Mutations at the interface between a nanobody and a YCII-related domain protein

The target was a YCII-related domain-containing protein from unclassified Elusimicrobiota, with the sequence: MVYVITMKMKEGKTFEPGVIQRHVEHLRSLDDNGRLVVCGPFKDGKGGMVVLRAQSQEEAEGMAKQDPFVAEGFEDYEVRELVAANRNNNYLLDSKQA

The starting binder was a nanobody (VHH), numbered here sequentially along its chain: QVQLVESGGGLVQAGGSLRLSCAASGYTGGIVMMGWFRQAPGKEREGVAAMLLIVDRPLYADSVKGRFTISRDKGKNTVYLQMDSLKPEDTATYYCAAERLTTDPSEAVHWGQGTQVTVSS

Predicted complex (target, then binder):
Amino acid sequence: MVYVITMKMKEGKTFEPGVIQRHVEHLRSLDDNGRLVVCGPFKDGKGGMVVLRAQSQEEAEGMAKQDPFVAEGFEDYEVRELVAANRNNNYLLDSKQA
Amino acid sequence: QVQLVESGGGLVQAGGSLRLSCAASGYTGGIVMMGWFRQAPGKEREGVAAMLLIVDRPLYADSVKGRFTISRDKGKNTVYLQMDSLKPEDTATYYCAAERLTTDPSEAVHWGQGTQVTVSS
């Protein structure tokens, strides 16, 4: 299942030096384990997104909490399951979901 | 190696203004954040302002929001801190820092030597 984690910087915070590197190391670990779909900051500067493969909402929430941006207190997050639409399912035209 | 050179510190009366600059040189590829930190005697170093360079997003500590403005020169690896309405509480050594994404974590974070800002009553 695919989960979208959105992150938003908390008010009054500046990043501690090194947290971006630790965040990238976290992303590399997720990618090495086949969990990372896509990630990046939004171009408007108002947060970022990490899209993950996980087996449940609970697992995806746990992965979000382990992100250094969240764990070190710099960003709030939200986790939402995404029903993937791509060429493999003909953009959901082959789906029998309601 | 990344080298960071700060300038613009000094002595100023309360209510005055100063502008700090920080220029990065050397292996500057992959710098994703440049920012200002300060440390007063007997206190922990604290973040003041930072620029997220990929998206040009400024971040401010609550204590300086509305008085300080961080900016960058996109043609140069240089950030500026415009400090207005200075208070004695702003007295500190101001350090520039940069974070560079790298495969060698010991090369990720770089600090300048610091520049003194003293705000007199």

The site comprised a loop of the target running from E11 to G18, the helix that followed it (V19 to R28), and neighbouring strand and loop residues at M9 and P41 to G45. All structures and binding effects described here came from computation, and none was measured.

In the starting model, the binder's CDR1 residues V32 and M33 lay against target I20. In CDR2, L52 met target F15, V55 covered P41, K43 and G45, R57 hydrogen-bonded to the G45 backbone, and L59 rested on M9 and T14. In CDR3, E99 hydrogen-bonded to the target backbone at G18, I20 and Q21, while L101, T102 and A108 lined the helix. CDR3 residue V109 and framework residues F37 and W111 gathered around target P17, and framework K65 formed a salt bridge with target E11. Each mutant was built on and compared with the best design so far, termed the parent sequence. All mutations were in the binder.

The I54E+L59I+L101E mutant was predicted to perform far worse against the target than the parent sequence. In CDR2, position 54 lost its marginal contact with target P41 and K43, and I59 kept T14 but exchanged M9 for F15. E101 formed a salt bridge with target R28 at the expense of leucine's contacts with I20 and V24. An exposed ion pair may have been poor compensation for that hydrophobic packing.

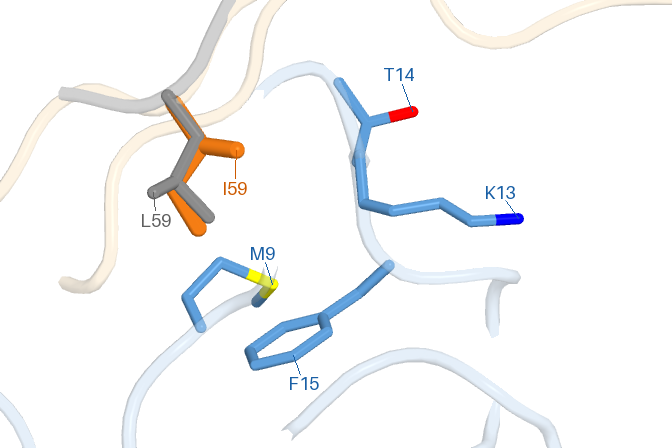
L59I beside target M9, K13, T14 and F15, with the old side chain in gray, the new one in orange and target residues in blue. Each close-up shows one of several predicted models, with close polar atoms joined by dashes; a bond that most other predictions lack is treated as absent in the text.

Following L59S+L101Q, the binder was expected to bind much less tightly. The small, polar S59 reached target T14 but not M9, and Q101 found no stable partner on the helix. Binder A97 picked up P17, but L52 lost F15. Both mutations removed a leucine from a largely nonpolar patch, a plausible cause of the decline.

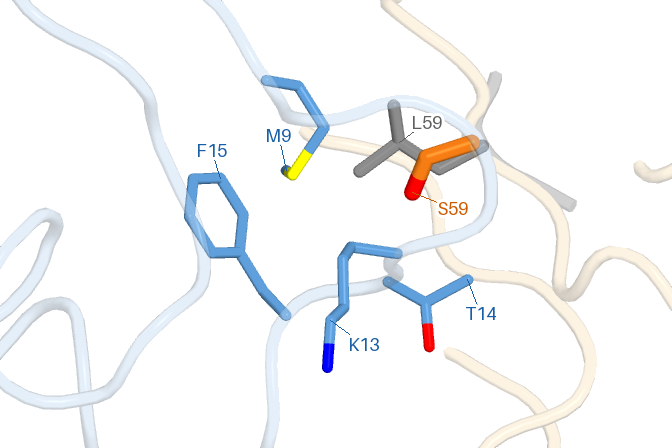
L59S with target M9, K13, T14 and F15.

Mutant V55N+L59S+V109M was classed by the prediction as strongly affinity-lowering. The binder could not be placed reliably, so the new contacts were unknown. The replaced side chains had touched separate parts of the target (P41 to G45, M9 and T14, and P17), and their contributions could not be separated.

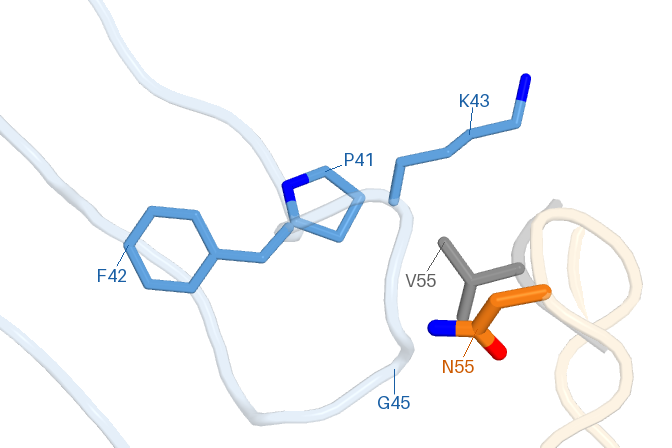
V55N near target P41, F42, K43 and G45.

In comparison with the parent sequence, the binder carrying R100Y+V109W showed a large loss of predicted affinity. Y100, like the arginine, only grazed target Q21. W109 retained P17 and reached F15, but binder L101 lost I20, suggesting that the new aromatic bulk had disturbed the seating of CDR3.

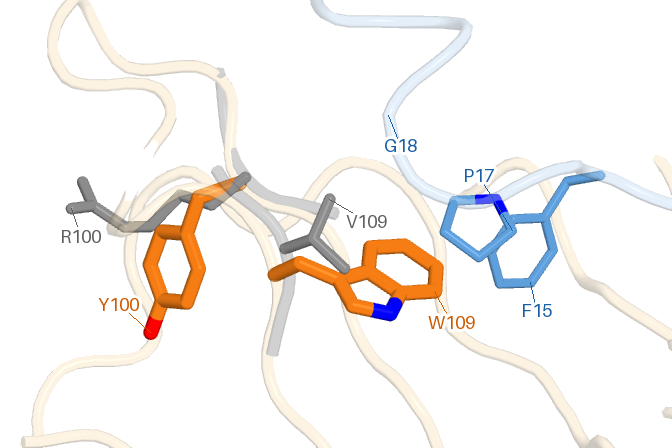
V109W and R100Y, shown with target F15, P17 and G18.

L52I+V55Y was predicted to impair binding severely. I52 still met target F15, and Y55 covered P41, K43 and G45 as the valine had. The unchanged contacts left the loss unexplained, although branching at 52 or a large ring at 55 may have fitted poorly.

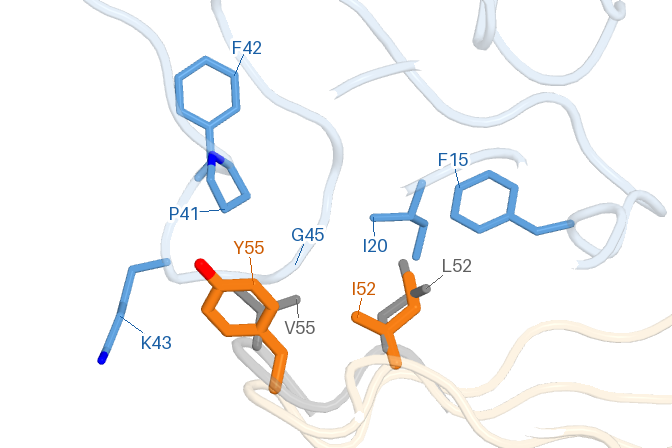
V55Y and L52I among target F15, I20, P41, F42, K43 and G45.

Relative to the parent sequence, L101Y+V109T made the modelled interaction much weaker. No dependable binding pose emerged. Each mutation introduced a hydroxyl where an aliphatic residue had met a nonpolar target surface, at I20 and V24 or at P17, and either might have been responsible.

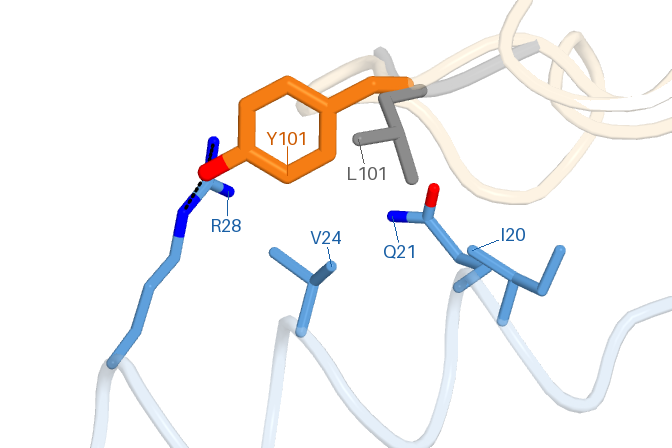
L101Y beside target I20, Q21, V24 and R28.

The M33Y+P105S mutant performed better against the target in the prediction. Y33 kept the methionine's contact with target I20, added F15 and hydrogen-bonded to the T14 backbone, while binder A97 came to touch P17. S105 remained peripheral, near Q21 and E25. Tyrosine, with a ring for the hydrophobic surface and a hydroxyl for the loop backbone, seemed the likelier source of the gain, though it was not tested alone. This mutant became the parent sequence.

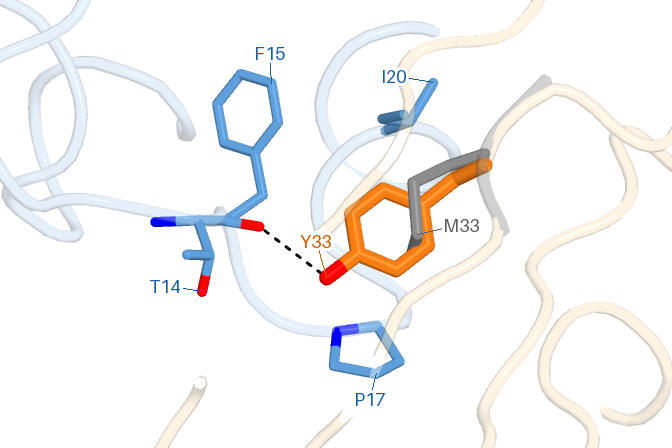
M33Y with target T14, F15, P17 and I20.

With Y33Q+L59I+V109K, much looser binding was predicted. The model gave no trustworthy arrangement of the complex. Losing the ring against target F15 and I20, placing a charge beside P17 and reshaping the side chain next to M9 were all possible causes.

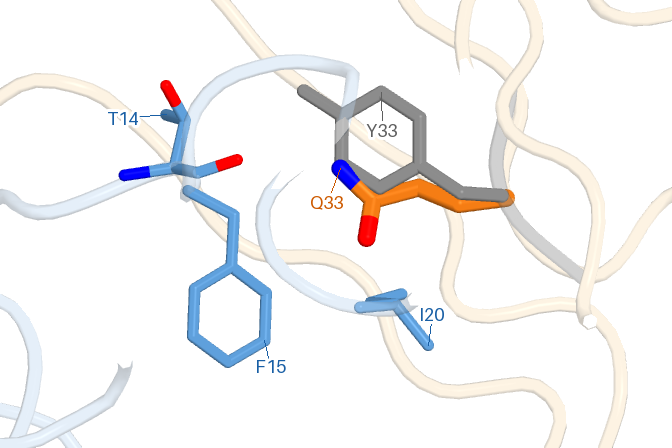
Y33Q laid onto the earlier design's pose, with target T14, F15 and I20.

Mutant A50P+S105T was computed to be strongly affinity-lowering. P50 made firmer contact with target T14, as did T105 with Q21 and E25. However, binder L59 lost M9, A97 lost P17, and the Y33 hydrogen bond moved from T14 to F15. Proline lacks a backbone NH and may have distorted the strand at the base of CDR2, offsetting the local gains.

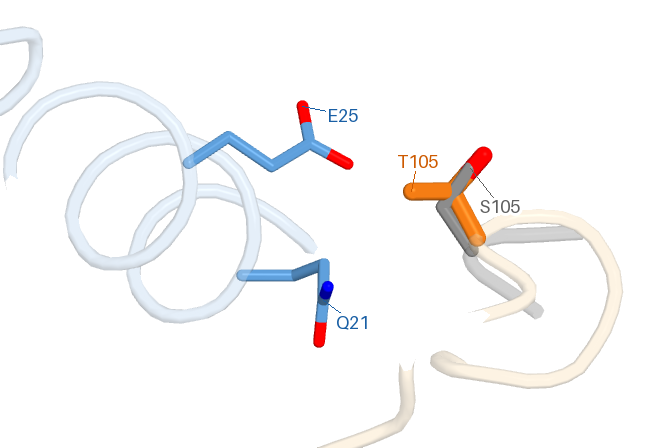
S105T next to target Q21 and E25.

The binder carrying G30N+R57S+A108G showed a gain in predicted affinity over the parent sequence. Position 30 in CDR1 stayed clear of the target. S57 hydrogen-bonded to the backbone of target G45, which the arginine had merely touched in the parent's model. G108 gave up Q21, but binder L101 gained it. A short side chain may have made the bond to G45 at less cost in flexibility, but no mutation was isolated. All three were carried forward.

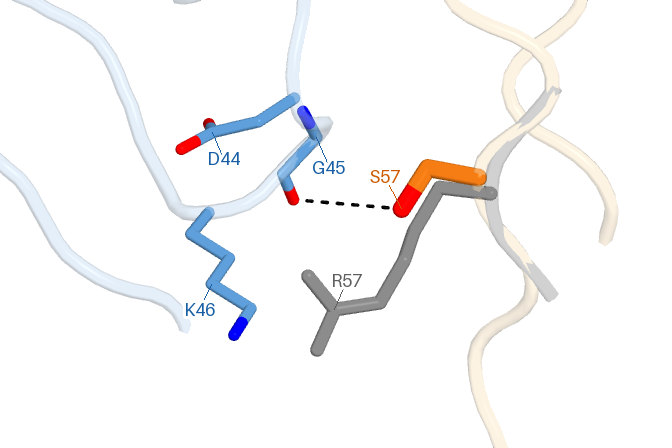
R57S alongside target D44, G45 and K46.

L52M+A97L probably improved binding, according to the model. M52 kept target F15 and L97 kept P17, and the flexible methionine and larger leucine may have filled the space around these rings more closely. Elsewhere, the Y33 hydrogen bond shifted from the T14 to the F15 backbone, S105 replaced L101 against Q21, and binder D62 no longer lay close to the like-charged target E11. The pair was added to the parent sequence.

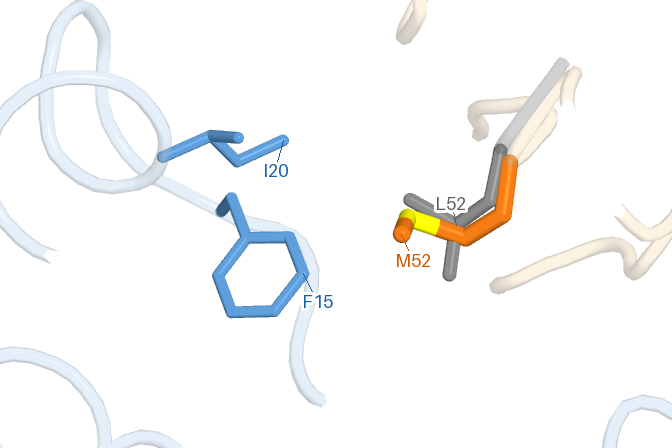
L52M with target F15 and I20.

S105T+V109K made the predicted interaction far weaker than that of the parent sequence. T105 left target Q21 and only brushed E25. K109 still touched P17, but binder F37 lost E16, and E99 lost both its packing against G18 and its hydrogen bond to Q21. A lysine in the nonpolar cluster around P17 may have unsettled these neighbours.

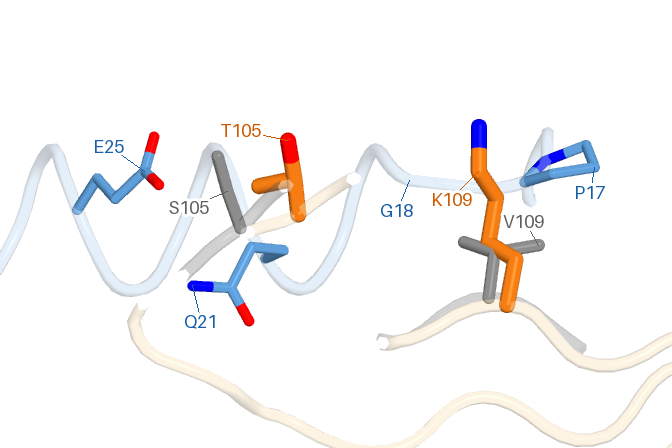
V109K and S105T with target P17, G18, Q21 and E25.

Against the target, the Y33Q+R100L form was predicted to fare far worse than the parent sequence. Q33 retained target I20 but neither packed against F15 nor bonded to its backbone. Since L100 was as marginal to the interface as the arginine, removal of the tyrosine offered the more direct explanation.

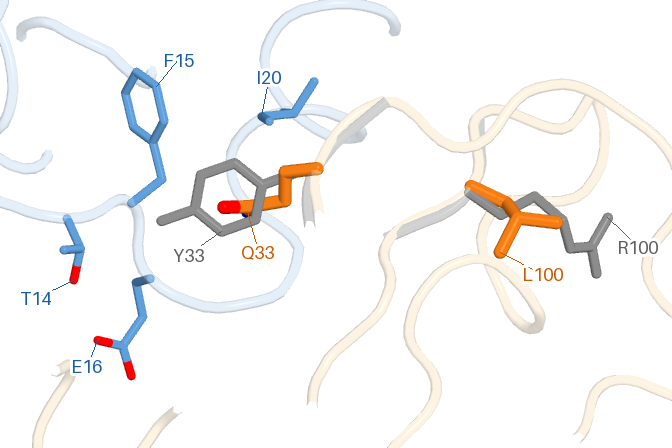
Y33Q and R100L, shown with target T14, F15, E16 and I20.

Following S57T+E99H+S105N, the binder was expected to hold the target much less tightly. T57 lost the hydrogen bond to target G45. H99 kept the bond to G18 and touched P17 and I20, but lost the bond to the Q21 backbone. N105 moved to E25 and bonded to R28, and binder T102 gained a bond to Q21. A carboxylate suits the free amide groups at the start of a helix, and the new contacts may not have made up for its removal.

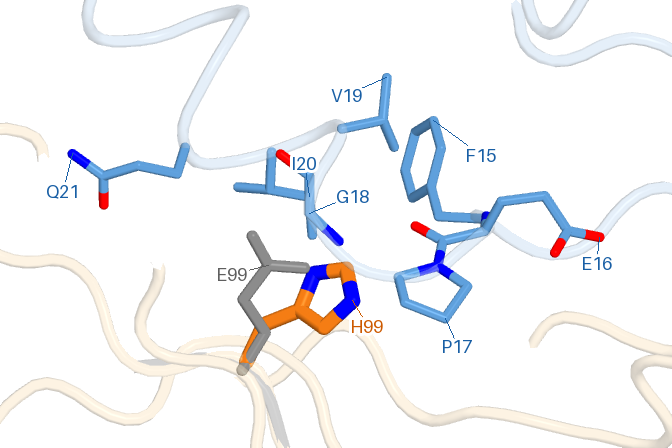
E99H against the target segment from F15 to Q21.

Mutant S57T+V109Y was classed as affinity-preserving in the prediction, and the parent sequence was retained. T57 again touched target G45 without bonding to it, while Y109 covered P17 and extended to G18. Binder T102 gained a hydrogen bond to Q21, and S105 lost contact with that residue. Either both mutations were tolerated or their effects cancelled, which pointed to E99H or S105N as the likelier liability in the preceding mutant.

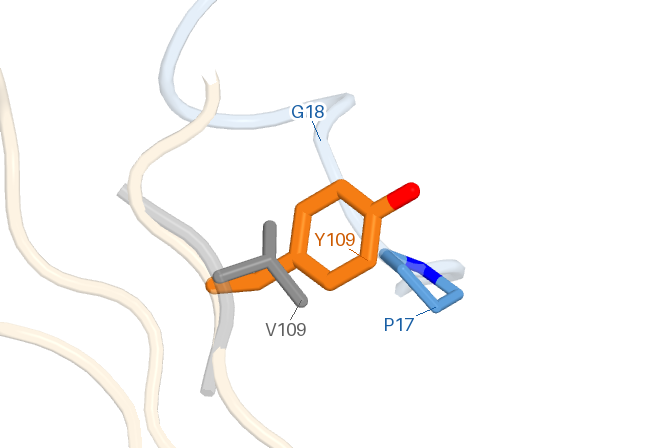
V109Y beside target P17 and G18.

Compared with the parent sequence, the binder carrying Y33W+S57R showed a steep loss of computed affinity. W33 touched target F15, E16 and I20 but made no backbone hydrogen bond, whereas R57 preserved the serine's contacts with G45. Binder L101 gained Q21, but S105 lost it and E99 lost its bond there. The larger indole, lacking tyrosine's hydroxyl, may have displaced the target slightly, although the arginine could also have contributed.

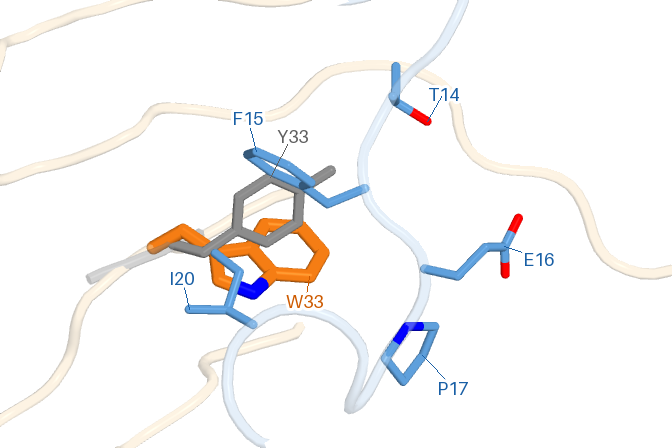
Y33W with target T14, F15, E16, P17 and I20.

E99G+L101F was predicted to impair binding greatly. The binder's position on the target could not be established. Glycine had no side chain to bond to the backbone at target G18 and Q21, and phenylalanine may have been too bulky for the surface of I20 and V24.

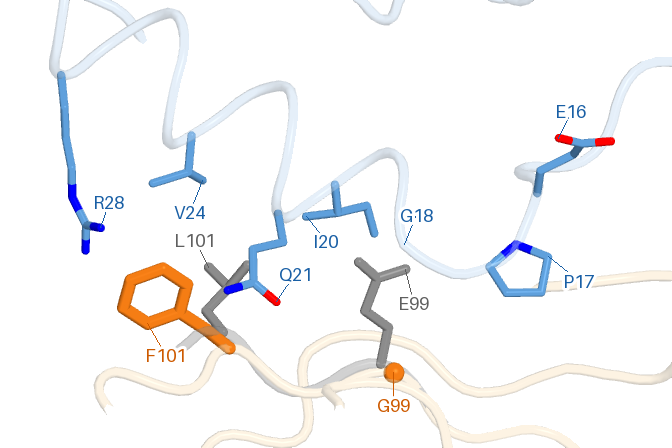
L101F and E99G near target E16, P17, G18, I20, Q21, V24 and R28.

Relative to the parent sequence, Y33R+R100Y weakened the modelled interaction considerably. R33 lay along target F15 and I20 and bonded to the backbone of E16 instead of F15, while Y100 remained at the fringe of Q21. Binder F37 lost E16 and S105 lost Q21. A flexible, charged chain was presumably a poor substitute for a ring on this hydrophobic patch, although R100Y had also appeared in an earlier unfavourable mutant.

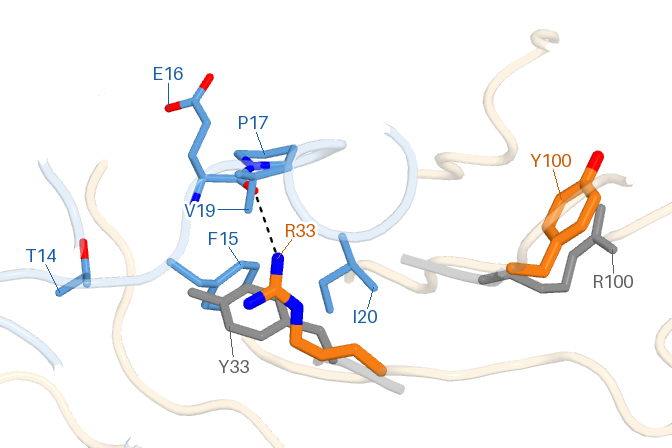
Y33R and R100Y, shown with target T14 to P17, V19 and I20.

The Y33F+E99L+L101E mutant performed far worse than the parent sequence in the prediction. No credible pose was obtained. The mutations removed the hydroxyl that had bonded to target F15 and the carboxylate that had bonded to G18 and Q21, and put a charge where leucine had met I20 and V24. Any of these could have accounted for the result.

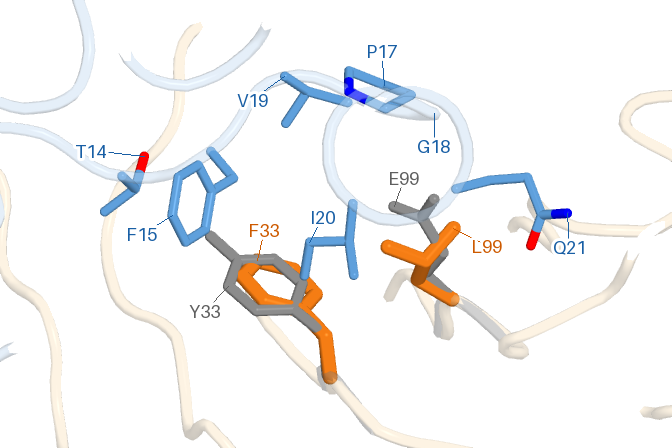
E99L and Y33F laid onto the earlier design's pose, with target T14, F15 and P17 to Q21.

The best design overall carried G30N+M33Y+R57S+L52M+A97L+P105S+A108G. It was predicted to bind far better than the starting nanobody, and its interface was modelled with confidence. Its sequence was: QVQLVESGGGLVQAGGSLRLSCAASGYTGNIVYMGWFRQAPGKEREGVAAMMLIVDSPLYADSVKGRFTISRDKGKNTVYLQMDSLKPEDTATYYCLAERLTTDSSEGVHWGQGTQVTVSS

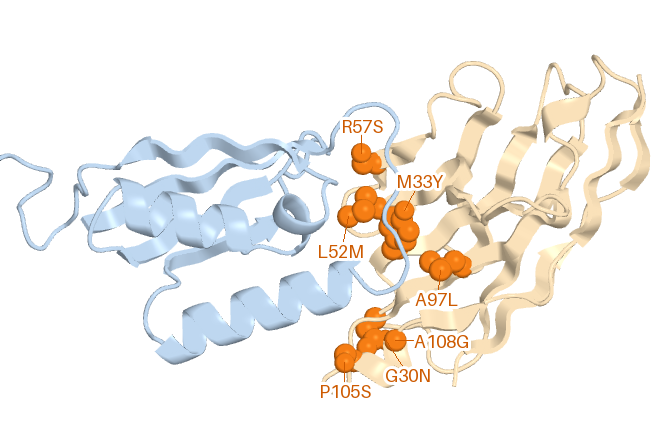
The final complex, with the target in pale blue, the binder in pale orange and the side chains that differ from the start as orange spheres.

Taken together, the predictions favoured a binder that covered the target's exposed nonpolar residues and hydrogen-bonded to the backbone beside them. Target F15 and I20 were best served by tyrosine at binder position 33, which did both, with methionine at 52 alongside. Target P17 was enclosed by F37, L97, V109 and W111, and one mutant with tyrosine at 109 was tolerated. The start of the helix favoured glutamate at 99, supported by the backbone of T102, and I20 and V24 favoured leucine at 101. Towards the edges, the preferred design had leucine at 59 against M9, T14 and F15, valine at 55 against P41, K43 and G45, serine at 57 and 105 against G45 and Q21 respectively, and K65 paired with E11.

The predictions disfavoured mutants that replaced Y33, E99, L59 or L101, introduced lysine beside P17, or placed proline at 50. Because mutations were always combined, these preferences were inferences about individual positions. New contacts did not guarantee better predicted binding: mutants that reached target R28 while giving up packing or backbone hydrogen bonds nearer the centre of the site fared poorly.